# Redesigning a nanobody against a Bacillaceae spore coat protein

Target, the spore coat protein: MGLRCLCGVDSKTVVNVSLKTSDCRRNGPLTITVDACASRLALSSVSATFVDQNGRNPNRSFSFSSTSIQVVSCTQDNGTCIVRLAGMGLVSGETTPRQFIIAFRNNPDPAADQIIRFSITGFVDLVRIAYLKPDLTFIGCL

Starting nanobody: QVQLQESGGGLVQAGGSLRLSCAASGSTSSIDSMGWYRQAPGKQREFVAISFGGFLMYAGSVKGRFTISRDNAKNTVYLQMNSLEPEDTAVYYCNVWTLYDNYWGQGTQVTVSA

Predicted complex (target, then binder):
């Protein structure tokens, strides 16, 4: 039995991001842990922790944990690979799951890999592309 | 730089059907995902359906009743809503992502009477 996955991400990374919440923007580190594979959706997961470093009330720090991964998708785009994760998950302090989408771009060296989308419906959106100094571990994408 | 035009909302009796349309125009060559979200009075916007990467995803509350479809040649996404319930009453928003940018329509009202 092989452990081969043709499309996925297996990574833990920390990156400074700018997130838009309801009507404000907050900056800080986002820690994302992803273990996702298109052929193993039931075993796939993502979690994230954001620490609001703006030091203002209200504090906008949160954690997020997927409750289901429903899509893992890989597509080629001009020599790079875009990997998309989508599903449902819980924001800290909430009991009703929210829909989410996260998208990554795997760039050929020396260009940095990117988080190009991070959206939790009705809660937060990534304001701008986040560039990763340690690259992500993509599986089977290229 | 992407403009969205929604249509197809209205008033319908419970058990009825509606079909929403959203056409994208402008700089549409890099459209990645198209989808539908809704917001009832006093509630947060919630996910309904999305089409991206050759995949479709539905909120649990609409699965089996609603169908999203997409005509890439026309840059148009549709939401066929069957077996409508009063709880489906909301403003329905089209959402489009290019690879980097997010666009929302102005919304179309759907009202389902008992």
């Amino acid at each position: 039995m092989g452990l081969r996955c043709l499309c996925g991400v297996d990574s833990k990374t920390v990156v400074n991001v700018s997130l838009k919440t309801s009507d404000c923007r907050r900056n800080g580190p986002l820690t994302i842990t992803v273990d996702a594979c298109a052929s193993r959706l039931a075993l796939s997961s993502v979690s994230a922790t954001f620490v609001d470093q703006n030091g203002r009330n209200p504090n906008r720090s949160f954690s997020f944990s997927s409750t289901s991964i429903q899509v893992v998708s890989c597509t080629q785009d001009n020599g790079t690979c875009i990997v998309r994760l989508a599903g449902m998950g819980l924001v800290s302090g909430e009991t009703t799951p929210r829909q989410f989408i996260i998208a990554f771009r795997n760039n050929p060296d020396p260009a940095a890999d990117q988080i190009i989308r991070f959206s939790i419906t009705g809660f937060v959106d990534l304001v701008r592309i986040a560039y990763l100094k340690p690259d992500l571990t993509f599986i089977g994408c290229l | 730089q992407v403009q969205l035009q929604e249509s197809g909302g209205g008033l319908v009796q419970a058990g009825g059907s509606l079909r929403l349309s959203c056409a994208a125009s402008g700089s549409t060559s890099s459209i990645d995902s198209m989808g539908w979200y809704r917001q009832a009075p006093g509630k947060q916007r919630e996910f309904v359906a999305i089409s991206f990467g050759g995949f479709l995803m539905y909120a649990g509350s609409v699965k089996g009743r609603f169908t999203i479809s997409r005509d890439n040649a026309k840059n148009t996404v549709y939401l066929q809503m069957n077996s409508l319930e009063p709880e489906d009453t909301a403003v329905y928003y089209c959402n489009v992502w290019t690879l980097y940018d997010n666009y929302w329509g102005q919304g179309t009202q759907v009202t389902v009477s008992a």

The site lay mostly on the target's strands, where hydrophobic Val71, Ala86 and Ile101 sat alongside positively charged Arg84, Arg105 and Arg117. All three nanobody CDRs made contact, and framework residues Tyr37 and Phe47 met target Gln99. Numbering is sequential along each chain and follows no antibody scheme.

Every structure and binding outcome here was computed, not measured. Each variant was built from and compared with the reference, meaning the best design up to that point.

## 1. Asp32 to Asn, Met57 to Pro

Asp32 in CDR1 formed a salt bridge with target Arg84, and Met57 in CDR2 lay against target Gln70, Ala86 and Gly87. When these substitutions went into the binder, predicted affinity fell sharply. No reliable pose emerged. Losing the charge or constraining the backbone with proline could each have been responsible.

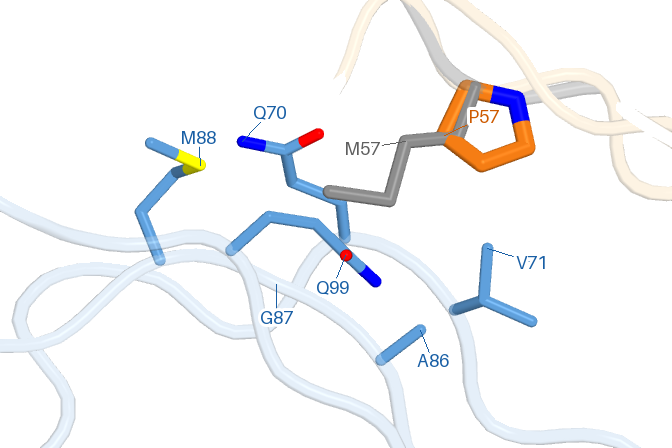
Met57 to Pro, overlaid on the earlier pose, with the old side chain gray, the new one orange and target residues including Gln70, Ala86 and Gly87 blue. In every panel, a dashed line is a polar contact in that particular model; only those that persist from model to model count as bonds in the text.

## 2. Ile50 to Phe, Phe52 to Leu

In CDR2, Ile50 grazed target Ile101, while Phe52 covered target Val71, Arg84 and Ala86. If I had to sum up the prediction in a word, it'd be better, and this became the reference.

Phe50 reached target Ala86, Gln99 and Ile101, Leu52 kept target Arg84, and binder Met57 picked up target Met88. Redistributing the bulk may have improved the fit, though neither substitution was tested alone.

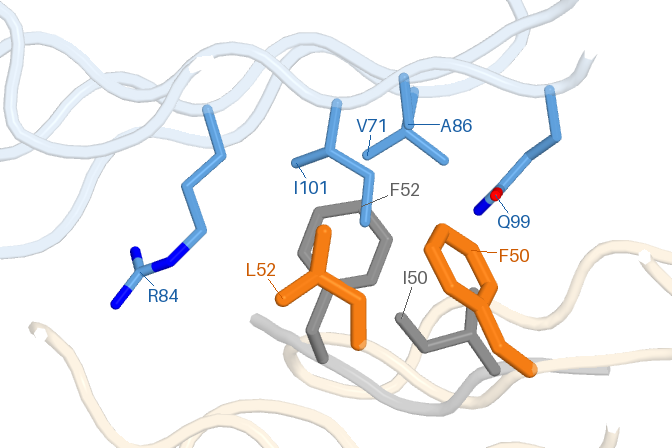
Ile50 to Phe and Phe52 to Leu beside target Arg84, Ala86 and Ile101.

## 3. Asp32 to Ala, Phe50 to Ile

Binder Asp32 paired with target Arg84, and Phe50 rested on target Ala86, Gln99 and Ile101. The substitutions were about neutral for predicted affinity, so the reference stayed.

The nanobody adopted a different pose, with Ala32 on target Met88 and Ile50 on target Val71. The tie therefore did not show that the salt bridge was dispensable in the original pose.

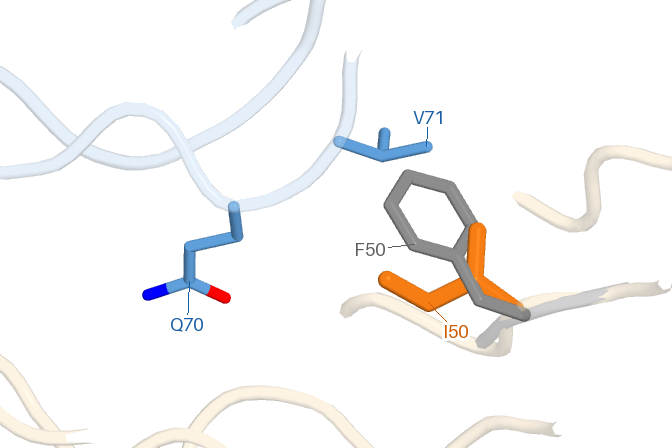
Phe50 to Ile near target Gln70 and Val71, with the old binder overlaid on the new pose.

## 4. Thr28 to Ile, Phe55 to Lys

Thr28 in CDR1 had no consistent contact, while Phe55 in CDR2 touched target Val71 and Ser73. With both substitutions in, modelled affinity rose, and the pair was carried forward.

Ile28 also lacked a steady partner. Lys55 kept target Val71, and binder Gly53 regained a backbone hydrogen bond to target Ser73 seen in the starting design. A flexible lysine may have let the loop settle while its carbon chain supplied the packing.

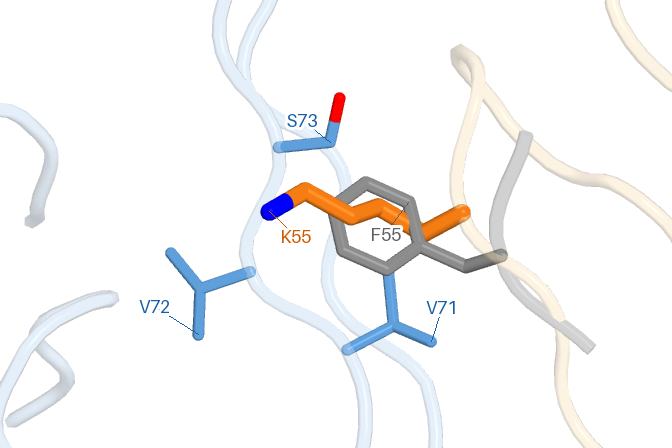
Phe55 to Lys beside target Val71, Val72 and Ser73.

## 5. Ser33 to Asp, Met57 to Arg

Ser33 in CDR1 hydrogen-bonded to target Arg117, and binder Met57 spanned target Gln70, Ala86, Gly87 and Met88. In brief, the prediction was far worse. No dependable pose was found. Arginine probably suited that largely nonpolar patch poorly, and aspartate may not have fitted where serine did, despite its complementary charge.

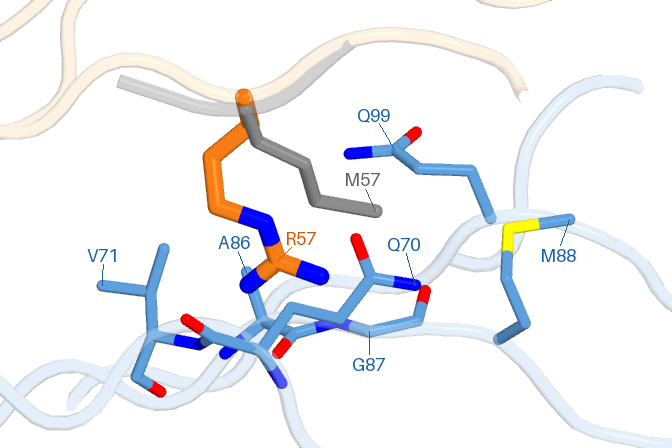
Met57 to Arg, overlaid on the earlier pose, near target Gln70, Ala86 and Met88.

## 6. Ser33 to Ala, Leu56 to Val

Binder Ser33 bonded to target Arg117, while Leu56 in CDR2 only brushed target Val71. These substitutions greatly reduced predicted affinity.

Neither new residue held a contact. Hydrogen bonds from binder Gln44 to target Arg98 and binder Gly53 to target Ser73 also vanished, although binder Trp97 reached target Ile101 and the binder's Thr98 backbone bonded to target Arg117. I suspect the missing serine hydroxyl, but cannot exclude the valine.

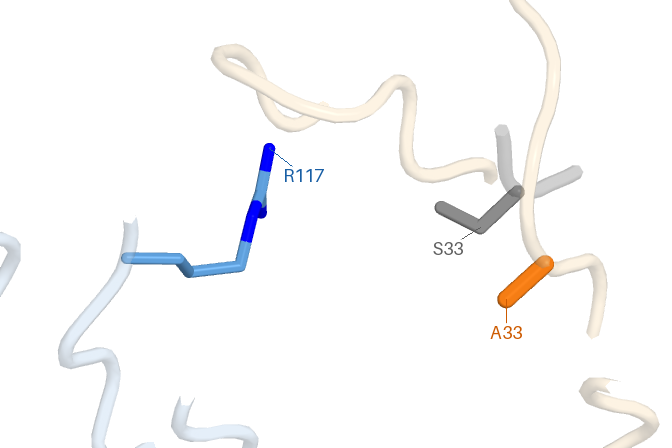
Ser33 to Ala beside target Arg117.

## 7. Phe50 to Ile, Trp97 to Asn

Binder Phe50 contacted target Ala86, Gln99 and Ile101, and Trp97 in CDR3 leaned on target Arg117. When both were replaced, computed affinity rose, giving a new reference.

The restored Ile50 only skimmed target Gln99 and Ile101, but binder Leu52 now packed against that isoleucine. Asn97 kept target Arg117, while binder Tyr100 lost target Ile116. Smaller side chains may have seated more easily, and the earlier phenylalanine at 50 was evidently not essential.

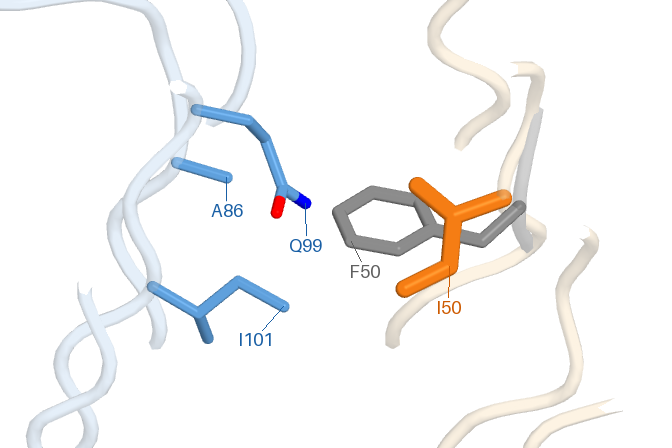
Phe50 to Ile beside target Ala86, Gln99 and Ile101.

## 8. Leu52 to Tyr, Gly53 to Val

In CDR2, Leu52 sat against target Arg84 and Ile101, and the Gly53 backbone bonded to target Ser73. In a word, the prediction was worse.

Tyr52 added target Val71 and Ala86, but Val53 lost the backbone bond, and binder Ser33 and Asn97 both let go of target Arg117. The extra bulk seemed to buy local packing at the expense of polar contacts.

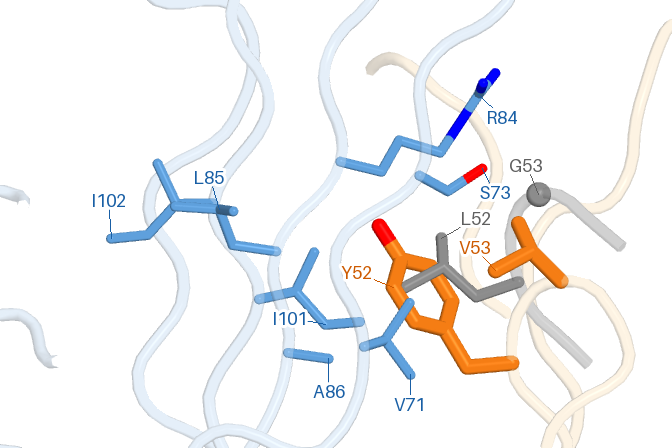
Leu52 to Tyr and Gly53 to Val beside target Val71, Ser73, Arg84 and Ile101.

## 9. Asp32 to Glu, Asn95 to Trp

Binder Asp32 held the salt bridge to target Arg84, and Asn95 in CDR3 scarcely reached target Arg117. The pair reduced expected affinity severely and left no convincing pose. Glutamate kept the charge, so its extra length or crowding by tryptophan was the likelier problem.

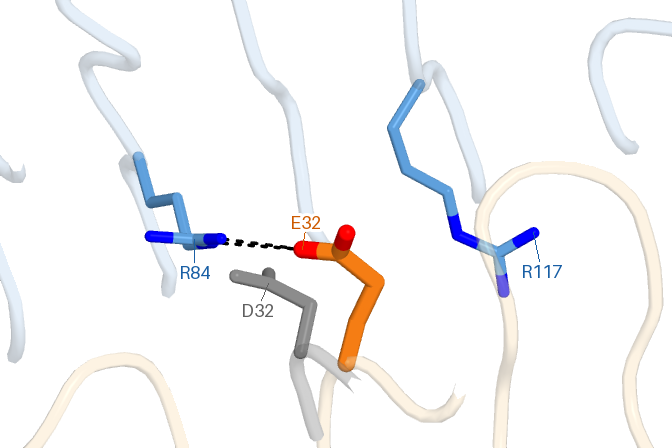
Asp32 to Glu near target Arg84 and Arg117.

## 10. Asp32 to Trp, Gly53 to Asp

Binder Asp32 and Gly53 anchored to target Arg84 and Ser73, respectively. Once these substitutions were in, predicted affinity dropped steeply.

Trp32 spread over target Arg84, Ile101, Ala103 and Arg117, while Asp53 bonded to target Ser73 and took over the salt bridge. However, binder Ser33 lost target Arg117 and binder Leu52 lost target Arg84. Those losses may have mattered, but the contacts alone did not explain so large a drop.

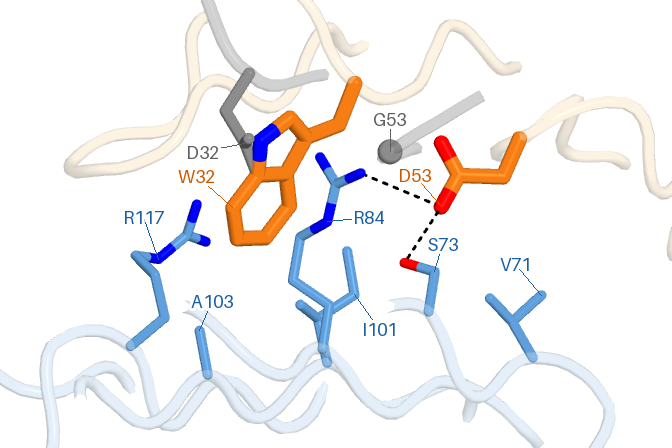
Asp32 to Trp and Gly53 to Asp beside target Ser73, Arg84 and Arg117.

## 11. Leu52 to Tyr, Asn97 to Gln

Binder Leu52 touched target Arg84 and Ile101, and Asn97 rested against target Arg117. My one-word summary of the prediction would be worse.

Both positions kept their partners. Tyr52 added target Ala86 and a hydrogen bond to the target's Ile102 backbone, and Gln97 hydrogen-bonded to target Arg117. These gains left the decline unexplained, though tyrosine at 52 had now appeared in two poorer variants.

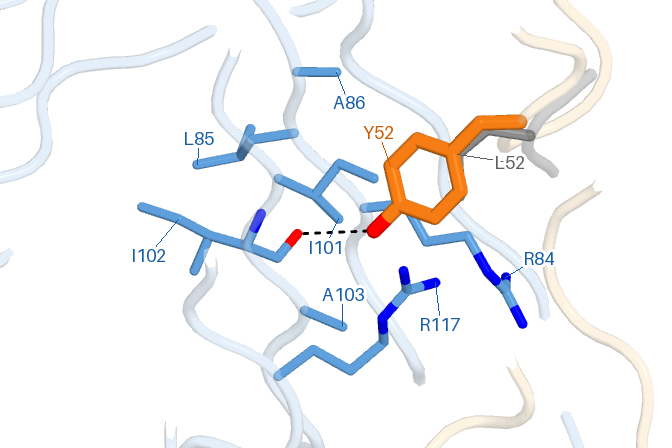
Leu52 to Tyr beside target Arg84, Ala86, Ile101 and Ile102.

## 12. Ile50 to Val, Leu99 to Thr

Binder Ile50 lightly touched target Gln99 and Ile101, while Leu99 in CDR3 nestled against target Ile82 and Ile116. The substitutions greatly reduced modelled affinity, and the binder could not be placed reliably. A short, polar threonine was probably a poor partner for two isoleucines, though trimming position 50 may have contributed.

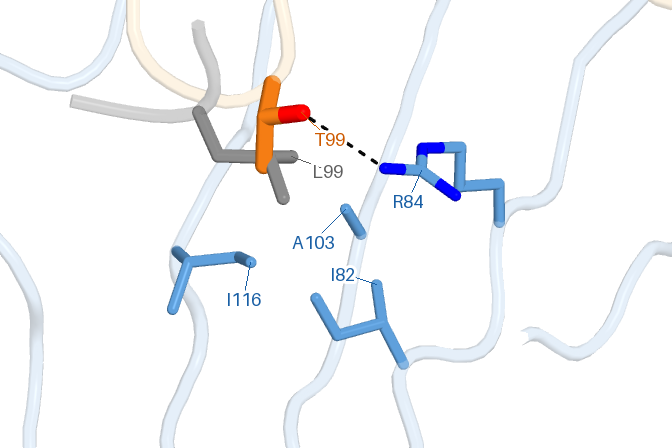
Leu99 to Thr near target Ile82 and Ile116.

## 13. Asp32 to Trp, Asn97 to Met

Binder Asp32 and Asn97 met target Arg84 and Arg117, respectively. With this pair in the binder, predicted affinity plunged. There was no trustworthy pose, plausibly because two charged arginines had been offered larger, hydrophobic partners and the salt bridge was gone.

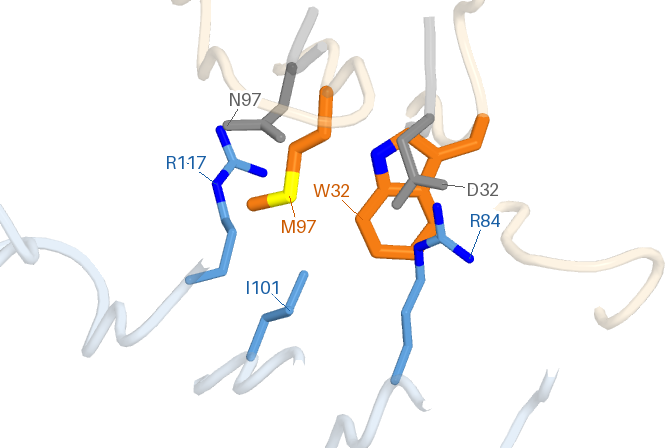
Asp32 to Trp and Asn97 to Met near target Arg84, Ile101 and Arg117.

## 14. Asp32 to Arg, Leu52 to Met

Binder Asp32 and Leu52 both contacted target Arg84, with the leucine also on target Ile101. Put briefly, the computed result was much worse. The pose was uncertain. Methionine was a mild change, so repulsion between Arg32 and the target's arginines seemed the likelier cause.

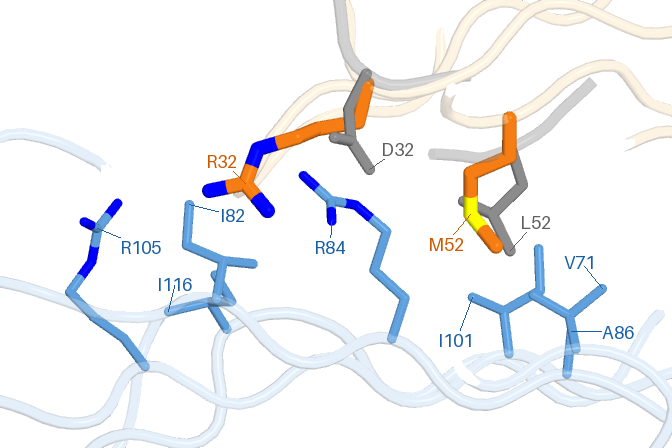
Asp32 to Arg and Leu52 to Met, overlaid on the earlier pose, near target Arg84 and Ile101.

## 15. Leu52 to Asp, Gly53 to Pro

Binder Leu52 covered target Arg84 and Ile101, next to the backbone bond from Gly53 to target Ser73. These substitutions cut predicted affinity heavily, with no clear pose. Aspartate gave up hydrophobic surface, and proline, which is rigid and lacks a backbone NH, may have distorted CDR2.

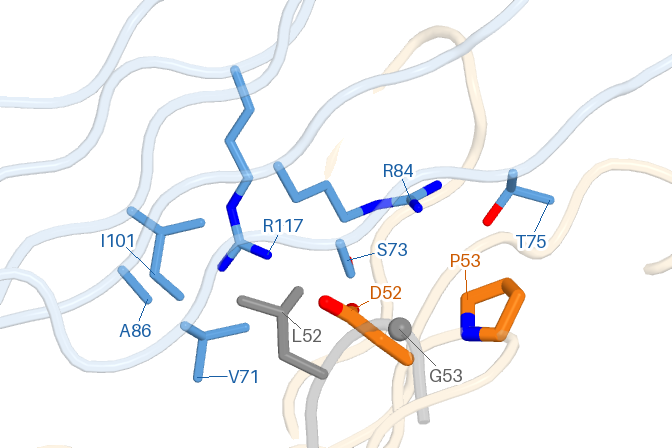
Leu52 to Asp and Gly53 to Pro near target Ser73, Arg84 and Ile101.

## 16. Asp32 to Glu, Leu52 to Arg

Binder Asp32 balanced the charge of target Arg84, while Leu52 packed against that arginine and target Ile101. When both were swapped, expected affinity fell a long way. No credible pose resulted. Arg52 would have put like charges together, and the longer glutamate may have strained the salt bridge.

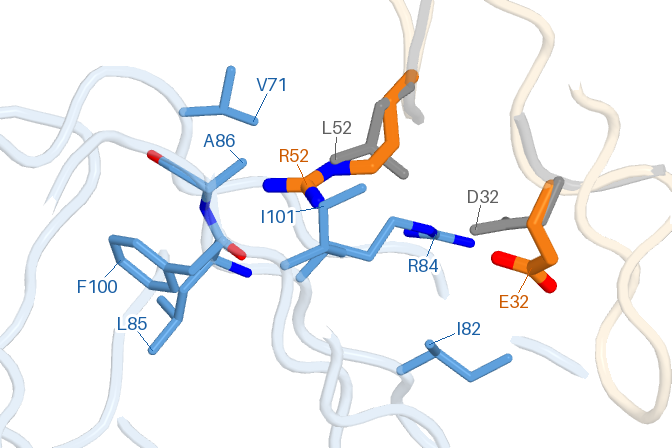
Asp32 to Glu and Leu52 to Arg, overlaid on the earlier pose, near target Arg84 and Ile101.

## What the predictions favored

The best design overall was variant 7: QVQLQESGGGLVQAGGSLRLSCAASGSISSIDSMGWYRQAPGKQREFVAISLGGKLMYAGSVKGRFTISRDNAKNTVYLQMNSLEPEDTAVYYCNVNTLYDNYWGQGTQVTVSA

It carried Thr28 to Ile, Phe52 to Leu, Phe55 to Lys and Trp97 to Asn, with position 50 back at isoleucine. Its interface was modelled with confidence, and its predicted binding was far better than the starting nanobody's.

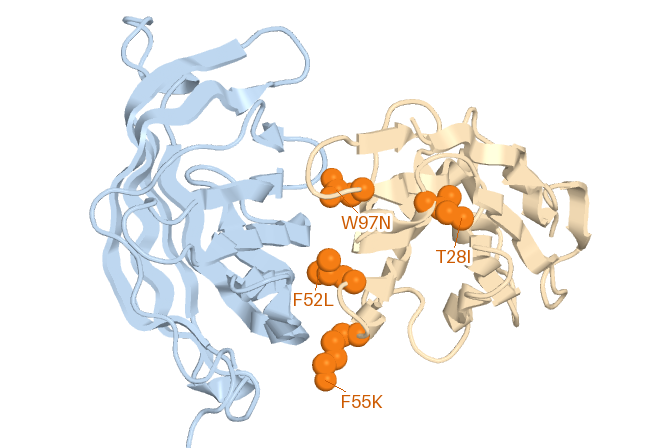
The final complex, with the target pale blue, the binder pale orange and side chains that differ from the start as orange spheres.

The predictions favored small polar partners for the target's central arginines: Asp32 for target Arg84, and Ser33 and Asn97 for target Arg117. In CDR2 they favored a medium hydrophobic residue at 52, glycine at 53 for the backbone bond to target Ser73, and a flexible lysine at 55. Binder Met57 supplied nonpolar packing around target Ala86 and Met88, as binder Leu99 did on target Ile82 and Ile116. Binder Tyr37, Gln44 and Tyr100 hydrogen-bonded to target Gln99, Arg98 and Arg105, respectively, but were never varied.

The predictions disfavored variants with bulk or positive charge at binder position 32, a replacement for Ser33 or Gly53, tyrosine or a charge at 52, proline or arginine at 57, or a small polar residue at 99. Because substitutions always came in pairs, each of these preferences is an inference. Overall, the models favored keeping the compact polar anchors over adding contacts with larger side chains.